# Side-chain changes in a minibinder against a DUF7226 protein

Target, a DUF7226 domain-containing protein from Pasteurellaceae (possibly one domain of it): MIINFNDFNELDSTDAPQADDLHKVYTVTSLIGEEPTLSHDDQLLASKMGIVDRQVRYYKAAARILGFLDSKDCLTRAGRDLLSSQGDFMDTIVTAFQYSNIGVCWCTYYQVSSVLDVPLEITEVIKFLNYAFGANLSDSTKKRRAKTLIKWVNEYSQHIRTR

Starting minibinder, 93 residues: MSRKERFEEAKREAVELLEEFIEELLKDEFDPYEYDFRFEELKRKYPDEEGQRVIRKIQYLFRKLIVKYNRTSDEDELRKFAEEILEKARRIQ

Modelled complex:
Amino acid sequence: MIINFNDFNELDSTDAPQADDLHKVYTVTSLIGEEPTLSHDDQLLASKMGIVDRQVRYYKAAARILGFLDSKDCLTRAGRDLLSSQGDFMDTIVTAFQYSNIGVCWCTYYQVSSVLDVPLEITEVIKFLNYAFGANLSDSTKKRRAKTLIKWVNEYSQHIRTR
Amino acid sequence: MSRKERFEEAKREAVELLEEFIEELLKDEFDPYEYDFRFEELKRKYPDEEGQRVIRKIQYLFRKLIVKYNRTSDEDELRKFAEEILEKARRIQ
Repeated sequence: MIINFNDFNELDSTDAPQADDLHKVYTVTSLIGEEPTLSHDDQLLASKMGIVDRQVRYYKAAARILGFLDSKDCLTRAGRDLLSSQGDFMDTIVTAFQYSNIGVCWCTYYQVSSVLDVPLEITEVIKFLNYAFGANLSDSTKKRRAKTLIKWVNEYSQHIRTR
Repeated sequence: MSRKERFEEAKREAVELLEEFIEELLKDEFDPYEYDFRFEELKRKYPDEEGQRVIRKIQYLFRKLIVKYNRTSDEDELRKFAEEILEKARRIQ
């Protein structure tokens, strides 16, 4: 049974991630935590991360989706907790993914408790994105976002298997 | 127990669980996976369609509280949002 999202759905296009690599989400958050003014200097962040400027914007957006940066790209409580954790930061990142807007809606759509249990066939993920976003994302954008979500789940899965 | 009685009992238990979670949330002493597990147990206790429906709606509201907690550092804002969520849960039909 699919839950009626009209009552509970607060997703917009900024909730769907474009950045594939969760380790780099940690890296961008850490760099901003160490030097907050970096959040406004995409070129310098890109240089420090070894990526291009456009990718930096994607990683900052992913950090916002996961709740580590606020709308002004300042560190949140969750971001500070991520950076001060004594354990493997991937444990914190995967929990933040599980309890992000997109993670919560995705689990609710498939009536599961974990993003590890959602169907990962590209057609199923696109079906979820059609339900959650409708015309607010183009078909080509939905396909790209679905691939990113699959990569996030796969990275989560790989993390659990290698611990 | 009638369908309406099972719905109201399921709703009462789910609201109580949400209330318990909110107390721990506001003390910054919660484990979200523990509460997700307890909502899953509650769904098994009420296998009927209407019981499942109300518990899933309240579990969704519980998860939205975690999202808000992660995104805000303002304790007053979090408390106000928790009150709104609880009122939404109580009004589910």

The site ran from the target's N-terminal residues, including F8, across its helical V104 and T108, to the loop around Y99 and on to R77. The binder met it mainly with helix 3, supported by helix 2. Each effect below was judged from a predicted complex, so structures and outcomes alike were computed, not measured.

## Helix 3 along the target's R77, Y99 and V104

The first mutant was Y69W. Binder Y69 lay against target R77 and hydrogen-bonded to it through both backbone and side chain. Predicted affinity fell below that of the starting design. Tryptophan kept the packing and the backbone bond but lost the side-chain bond, which may explain the drop.

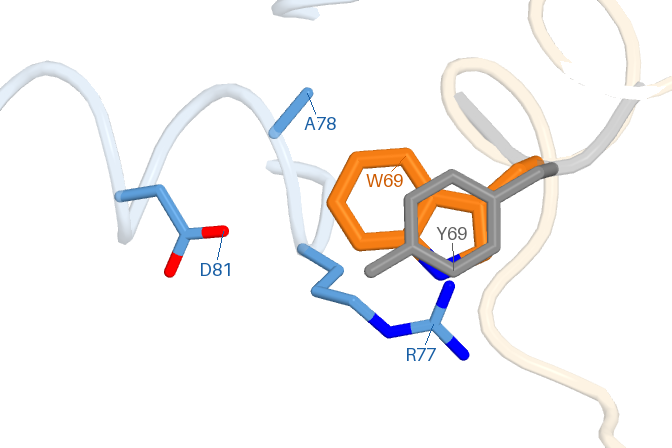
Y69W beside target R77, A78 and D81, with the old side chain gray, the new one orange and target residues blue. In every panel, a dashed line is a polar contact in that particular model; the text counts only contacts that most of the models share.

R63I replaced a binder arginine that rested on target V104. The modelled result was a far looser partner for the target, with no reliable docking arrangement. A short, branched side chain presumably could not substitute for arginine's reach and polar tip.

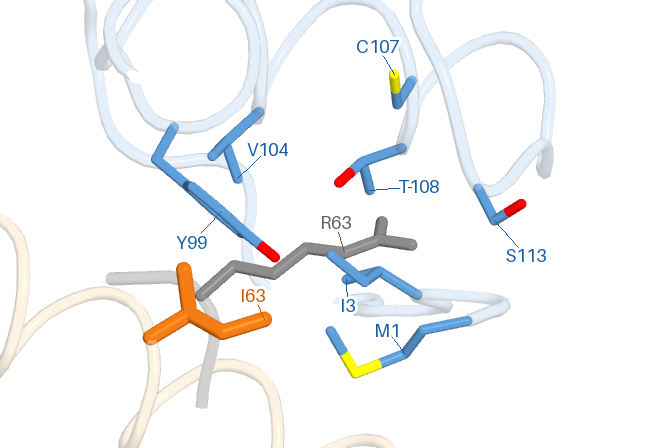
R63I with target residues including Y99, V104 and S113.

V67A trimmed a binder valine seated against target S100 and N101. The predicted interaction suffered. Alanine only grazed that loop, and despite new packing elsewhere, binder Y69, R71 and T72 lost hydrogen bonds to the target. Valine's bulk probably helped position this end of the helix.

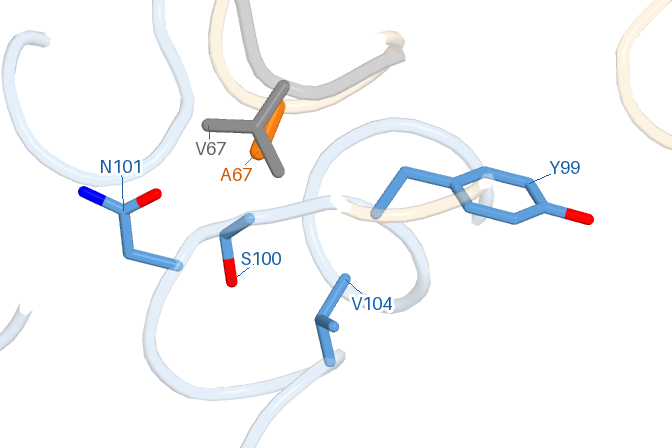
V67A against target Y99, S100, N101 and V104.

N70D altered a binder asparagine that just brushed target G67, T76, A78 and Y99. According to the model, binding decreased sharply, and no dependable pose emerged. The two side chains are nearly the same shape, so the likely cost was a negative charge in a partly enclosed spot.

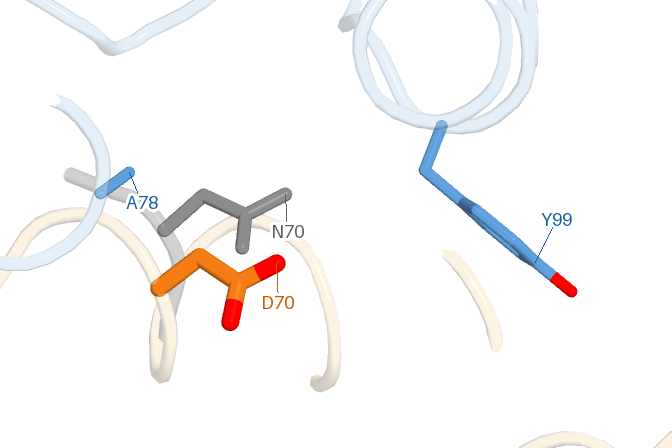
N70D near target A78 and Y99.

I66V removed one carbon from a binder side chain lying on target Y99. Here predicted binding rose, and the mutant became the current lead. Valine still met Y99, while binder P32 gained a backbone hydrogen bond to that tyrosine and binder Y33 bonded to target Y156. Binder V67 lost touch with target N101. The smaller residue may have let helix 2 settle more favorably.

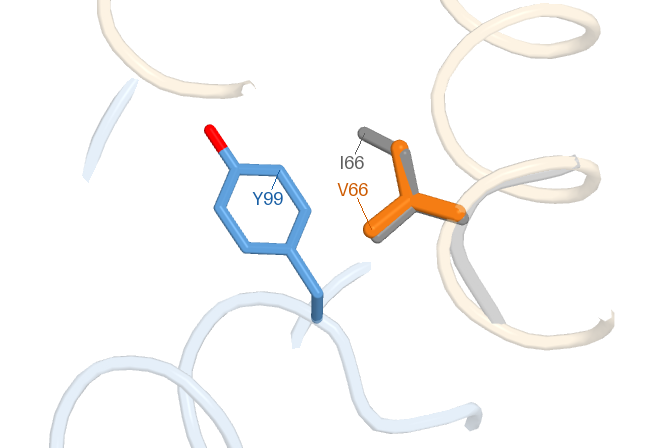
I66V next to target Y99.

## Around the target's N-terminus and V104

F30P/K57M/Q59V changed three binder residues, none of which had a consistent target contact. The computed interface came out better than the current lead's, and all three were carried forward. Only M57 reached the target, packing on I3. Elsewhere, binder R71 gained packing on target G67 and binder D36 lost its packing on Y99. With three simultaneous substitutions, none could be credited individually.

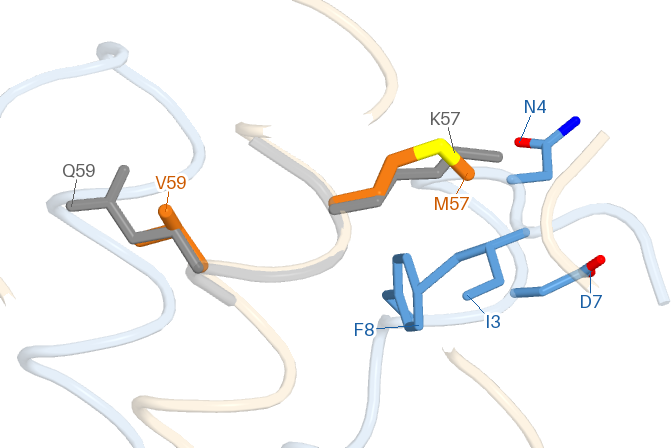
K57M and Q59V with target I3, N4, D7 and F8.

M57A then cut back the binder methionine touching target I3. Predicted affinity stood about level with the current lead, which was retained. Alanine contacted target F5 instead, suggesting that methionine's contact with I3 was dispensable.

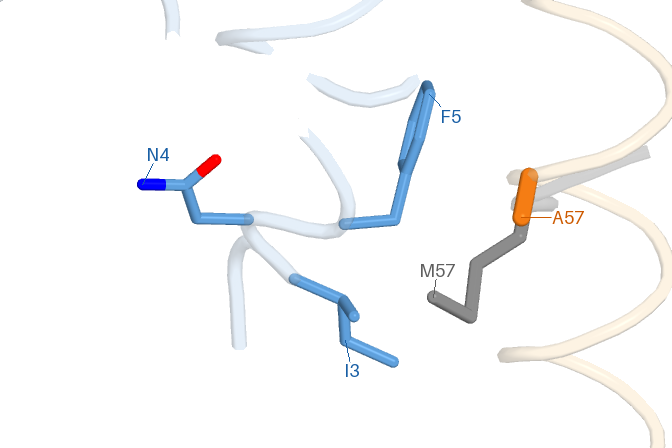
M57A near target I3, N4 and F5.

R63K exchanged one positive residue for another where the binder arginine now spanned target Y99 and V104. In the prediction, the target found this a much looser partner. Lysine kept V104 but lost Y99. Taken with R63I, this suggested that neither greasy bulk nor charge sufficed, and that arginine's broad, flat guanidinium group mattered.

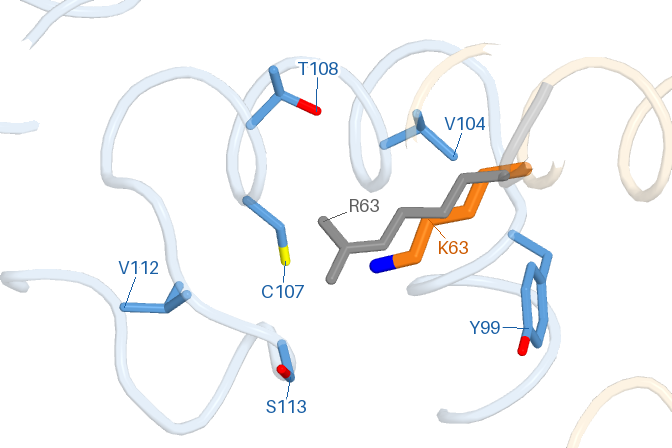
R63K among target residues including Y99, V104 and S113.

## The flanks of the interface

R56W/Y69E/R71L involved both ends of helix 3. Binder R56 had leaned on target Q111, Y69 had held target R77 by packing and a backbone bond, and R71 had touched target G67 while bonding to the backbone of I65. The modelled interaction suffered badly.

W56 spread over target I3, Q111 and V112, and binder E69 and E29 formed salt bridges with R77. However, L71 made only glancing contact, and the hydrogen bonds from binder positions 69, 71 and 72 disappeared. Exposed salt bridges may have been poor compensation, though this mutant could not separate the three effects.

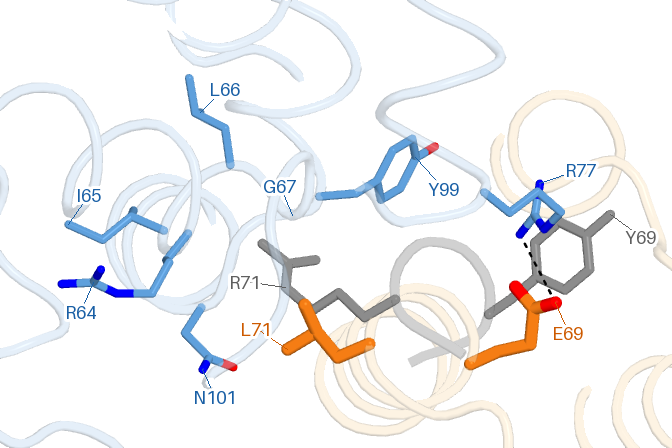
R71L and Y69E with target residues including I65, G67 and R77.

N70Y put a ring where the binder asparagine skimmed target A78, Y99 and their neighbors. The model indicated decreased binding, even though tyrosine packed against target A78, T95 and Y99. Those contacts did not explain the loss; perhaps the ring crowded a space better suited to a small, neutral residue.

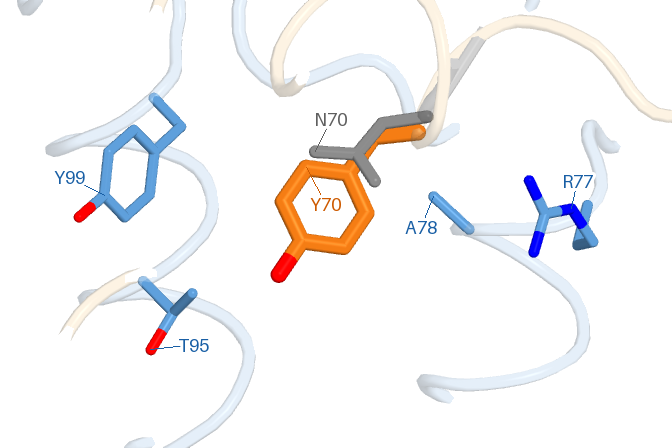
N70Y facing target R77, A78, T95 and Y99.

Q93A shortened the binder's last residue, which touched target I2. Predicted binding held roughly steady, and the current lead stayed. The I2 contact vanished while binder K88 picked up target F8, so the terminal glutamine seemed to be of little importance.

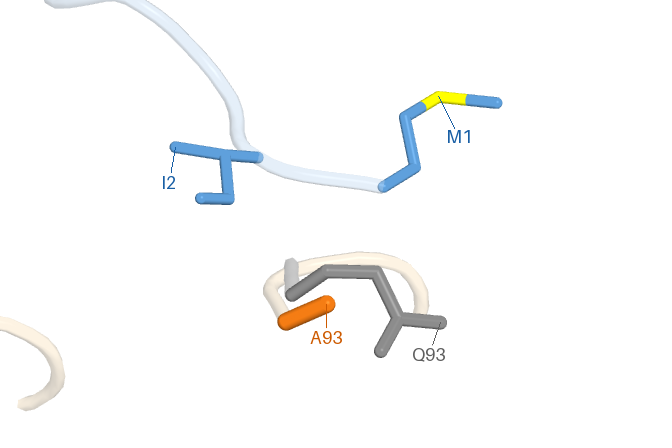
Q93A near target M1 and I2.

M57V placed a branched residue where the binder methionine met target I3. The computed interface was about equal to the current lead's, so methionine remained. Valine scarcely reached target F5. Since alanine had also been tolerated, any benefit from K57M more plausibly came from removing lysine than from adding methionine.

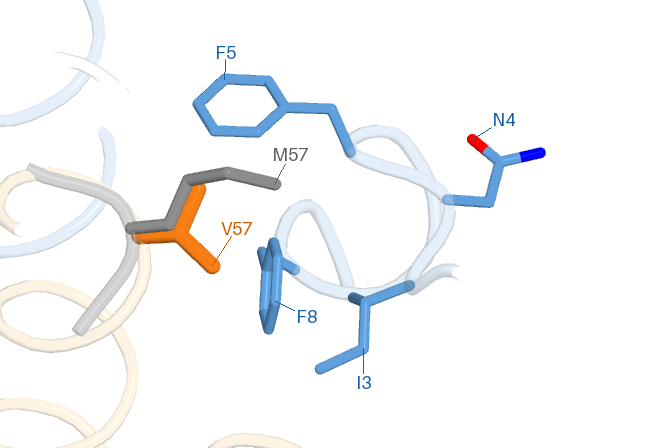
M57V beside target I3, N4, F5 and F8.

V67A/Y69W/R71F reworked the end of helix 3, where binder V67 sat on target Y99 and S100, Y69 held target R77, and R71 engaged target I65 and G67. Predicted affinity dropped far below that of the current lead, and the model could not place the binder with confidence. The first two substitutions had each hurt the starting design, and phenylalanine cannot supply arginine's side-chain hydrogen bond, so the losses may have accumulated.

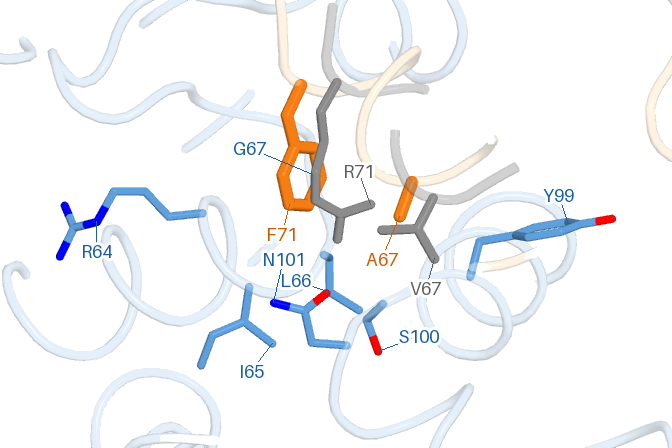
R71F and V67A with target residues including I65, G67, Y99 and S100.

## The surface around target F8 and T108

Y60V removed a binder ring that lay across target F8, V104 and T108 and hydrogen-bonded to the F8 backbone. The mutant was predicted to be a far looser partner, with no trustworthy pose. Valine was probably too short to fill this largely hydrophobic patch.

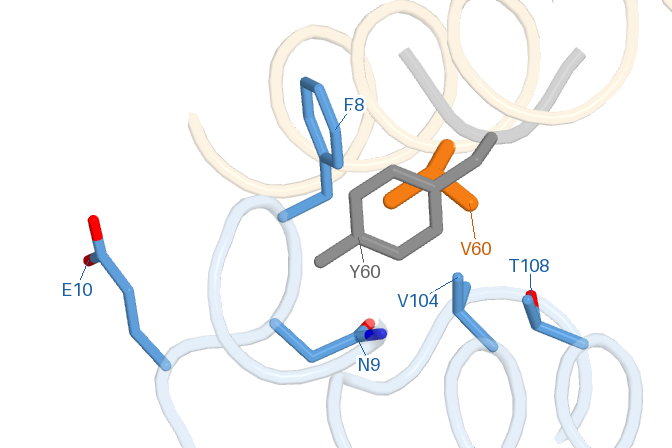
Y60V with target F8, N9, E10, V104 and T108.

R56W was next made alone, replacing the binder arginine that leaned on target Q111. The predicted interaction benefited, making this the current lead. The indole covered target I3, T108, Q111 and V112, probably burying more nonpolar surface. Binder M57 also gained target F8, and binder R63 bonded to the backbone of target S113. The earlier R56W/Y69E/R71L loss therefore pointed toward positions 69 and 71.

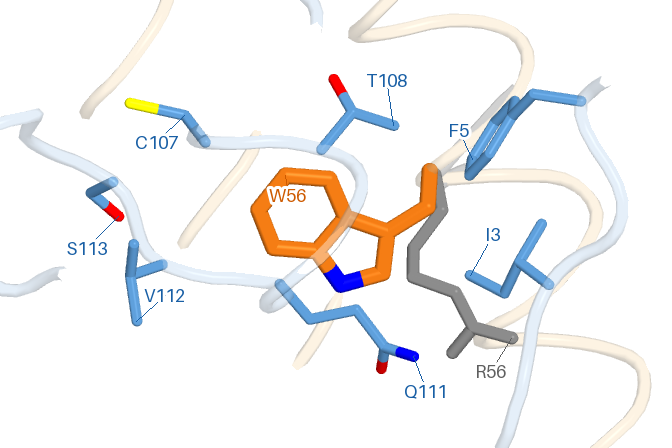
R56W among target residues including I3, T108, Q111 and V112.

Y60F deleted the hydroxyl from the binder tyrosine, which by now contacted target F5, F8, V104 and T108 and still bonded to the F8 backbone. According to the model, binding increased, and this became the current lead. Phenylalanine gave up the hydrogen bond, kept the packing and added target C105. Read alongside Y60V, this implied that the ring was what counted, and that the hydroxyl's bond may not have repaid the cost of burying it.

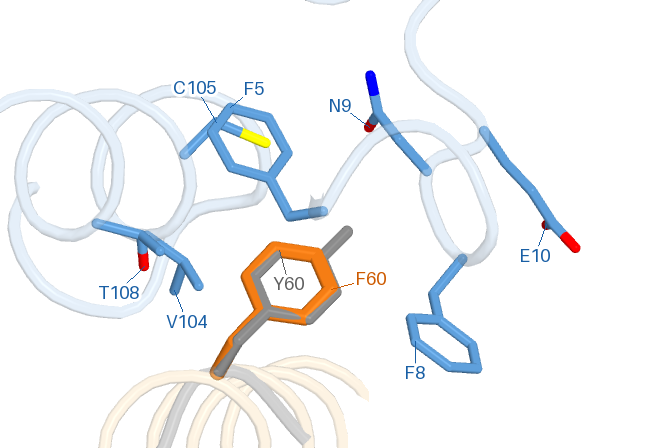
Y60F against target residues including F5, F8, V104, C105 and T108.

M57W enlarged the binder methionine, now resting on target I3, N4 and F8. Here computed binding fell. Tryptophan retained only I3, and binder R53 lost its own contact with that residue. Smaller side chains had been tolerated in an earlier lead, so the indole was probably too bulky beside W56.

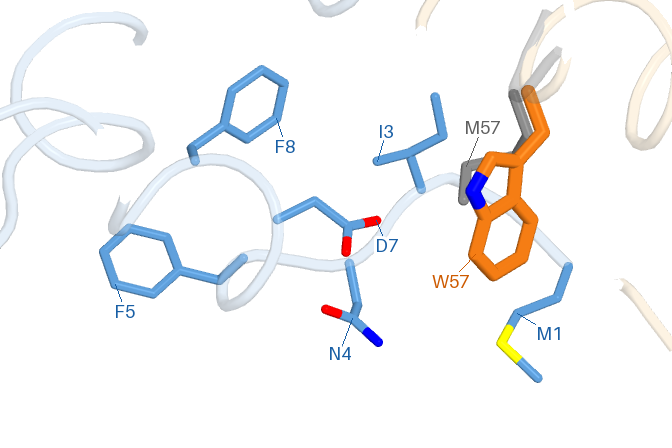
M57W with target residues including I3, N4 and F8.

## What the target wants

The best design carried F30P/R56W/K57M/Q59V/Y60F/I66V. It was predicted to bind far better than the start, with a confidently modelled interface.

Final sequence: MSRKERFEEAKREAVELLEEFIEELLKDEPDPYEYDFRFEELKRKYPDEEGQRVIWMIVFLFRKLVVKYNRTSDEDELRKFAEEILEKARRIQ

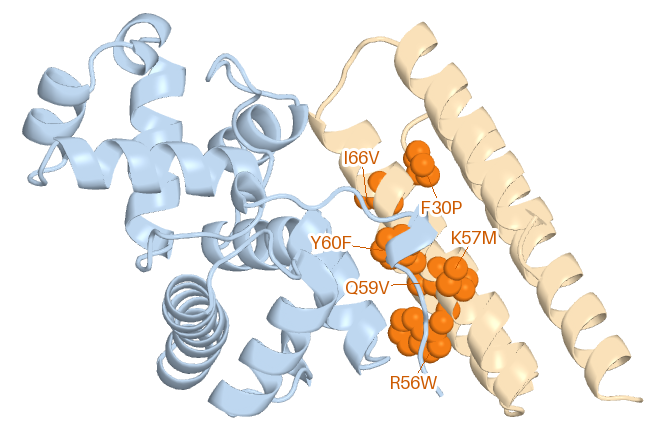
The final complex, with the target pale blue, the binder pale orange and side chains that differ from the start as orange spheres.

The predictions favored two aromatic anchors on the binder: phenylalanine at 60 for the target's F5/F8/V104 patch, and tryptophan at 56 across target I3, T108 and V112. Between them, position 57 accepted alanine, valine or methionine, while tryptophan was disfavored.

Near target Y99, the model preferred precise sizes: arginine at binder position 63, valines at 66 and 67, and neutral asparagine at 70. Binder P32, Y33 and D36 also engaged that tyrosine, though they were never varied. Keeping binder Y69 and R71 preserved hydrogen bonds to target R77 and the I65 backbone, although R71 was only changed in combinations.

The changes to avoid, by these predictions, were losing the ring at 60, replacing R63 even with lysine, shrinking V67, putting tryptophan at 69, and adding negative charge or bulk at 70.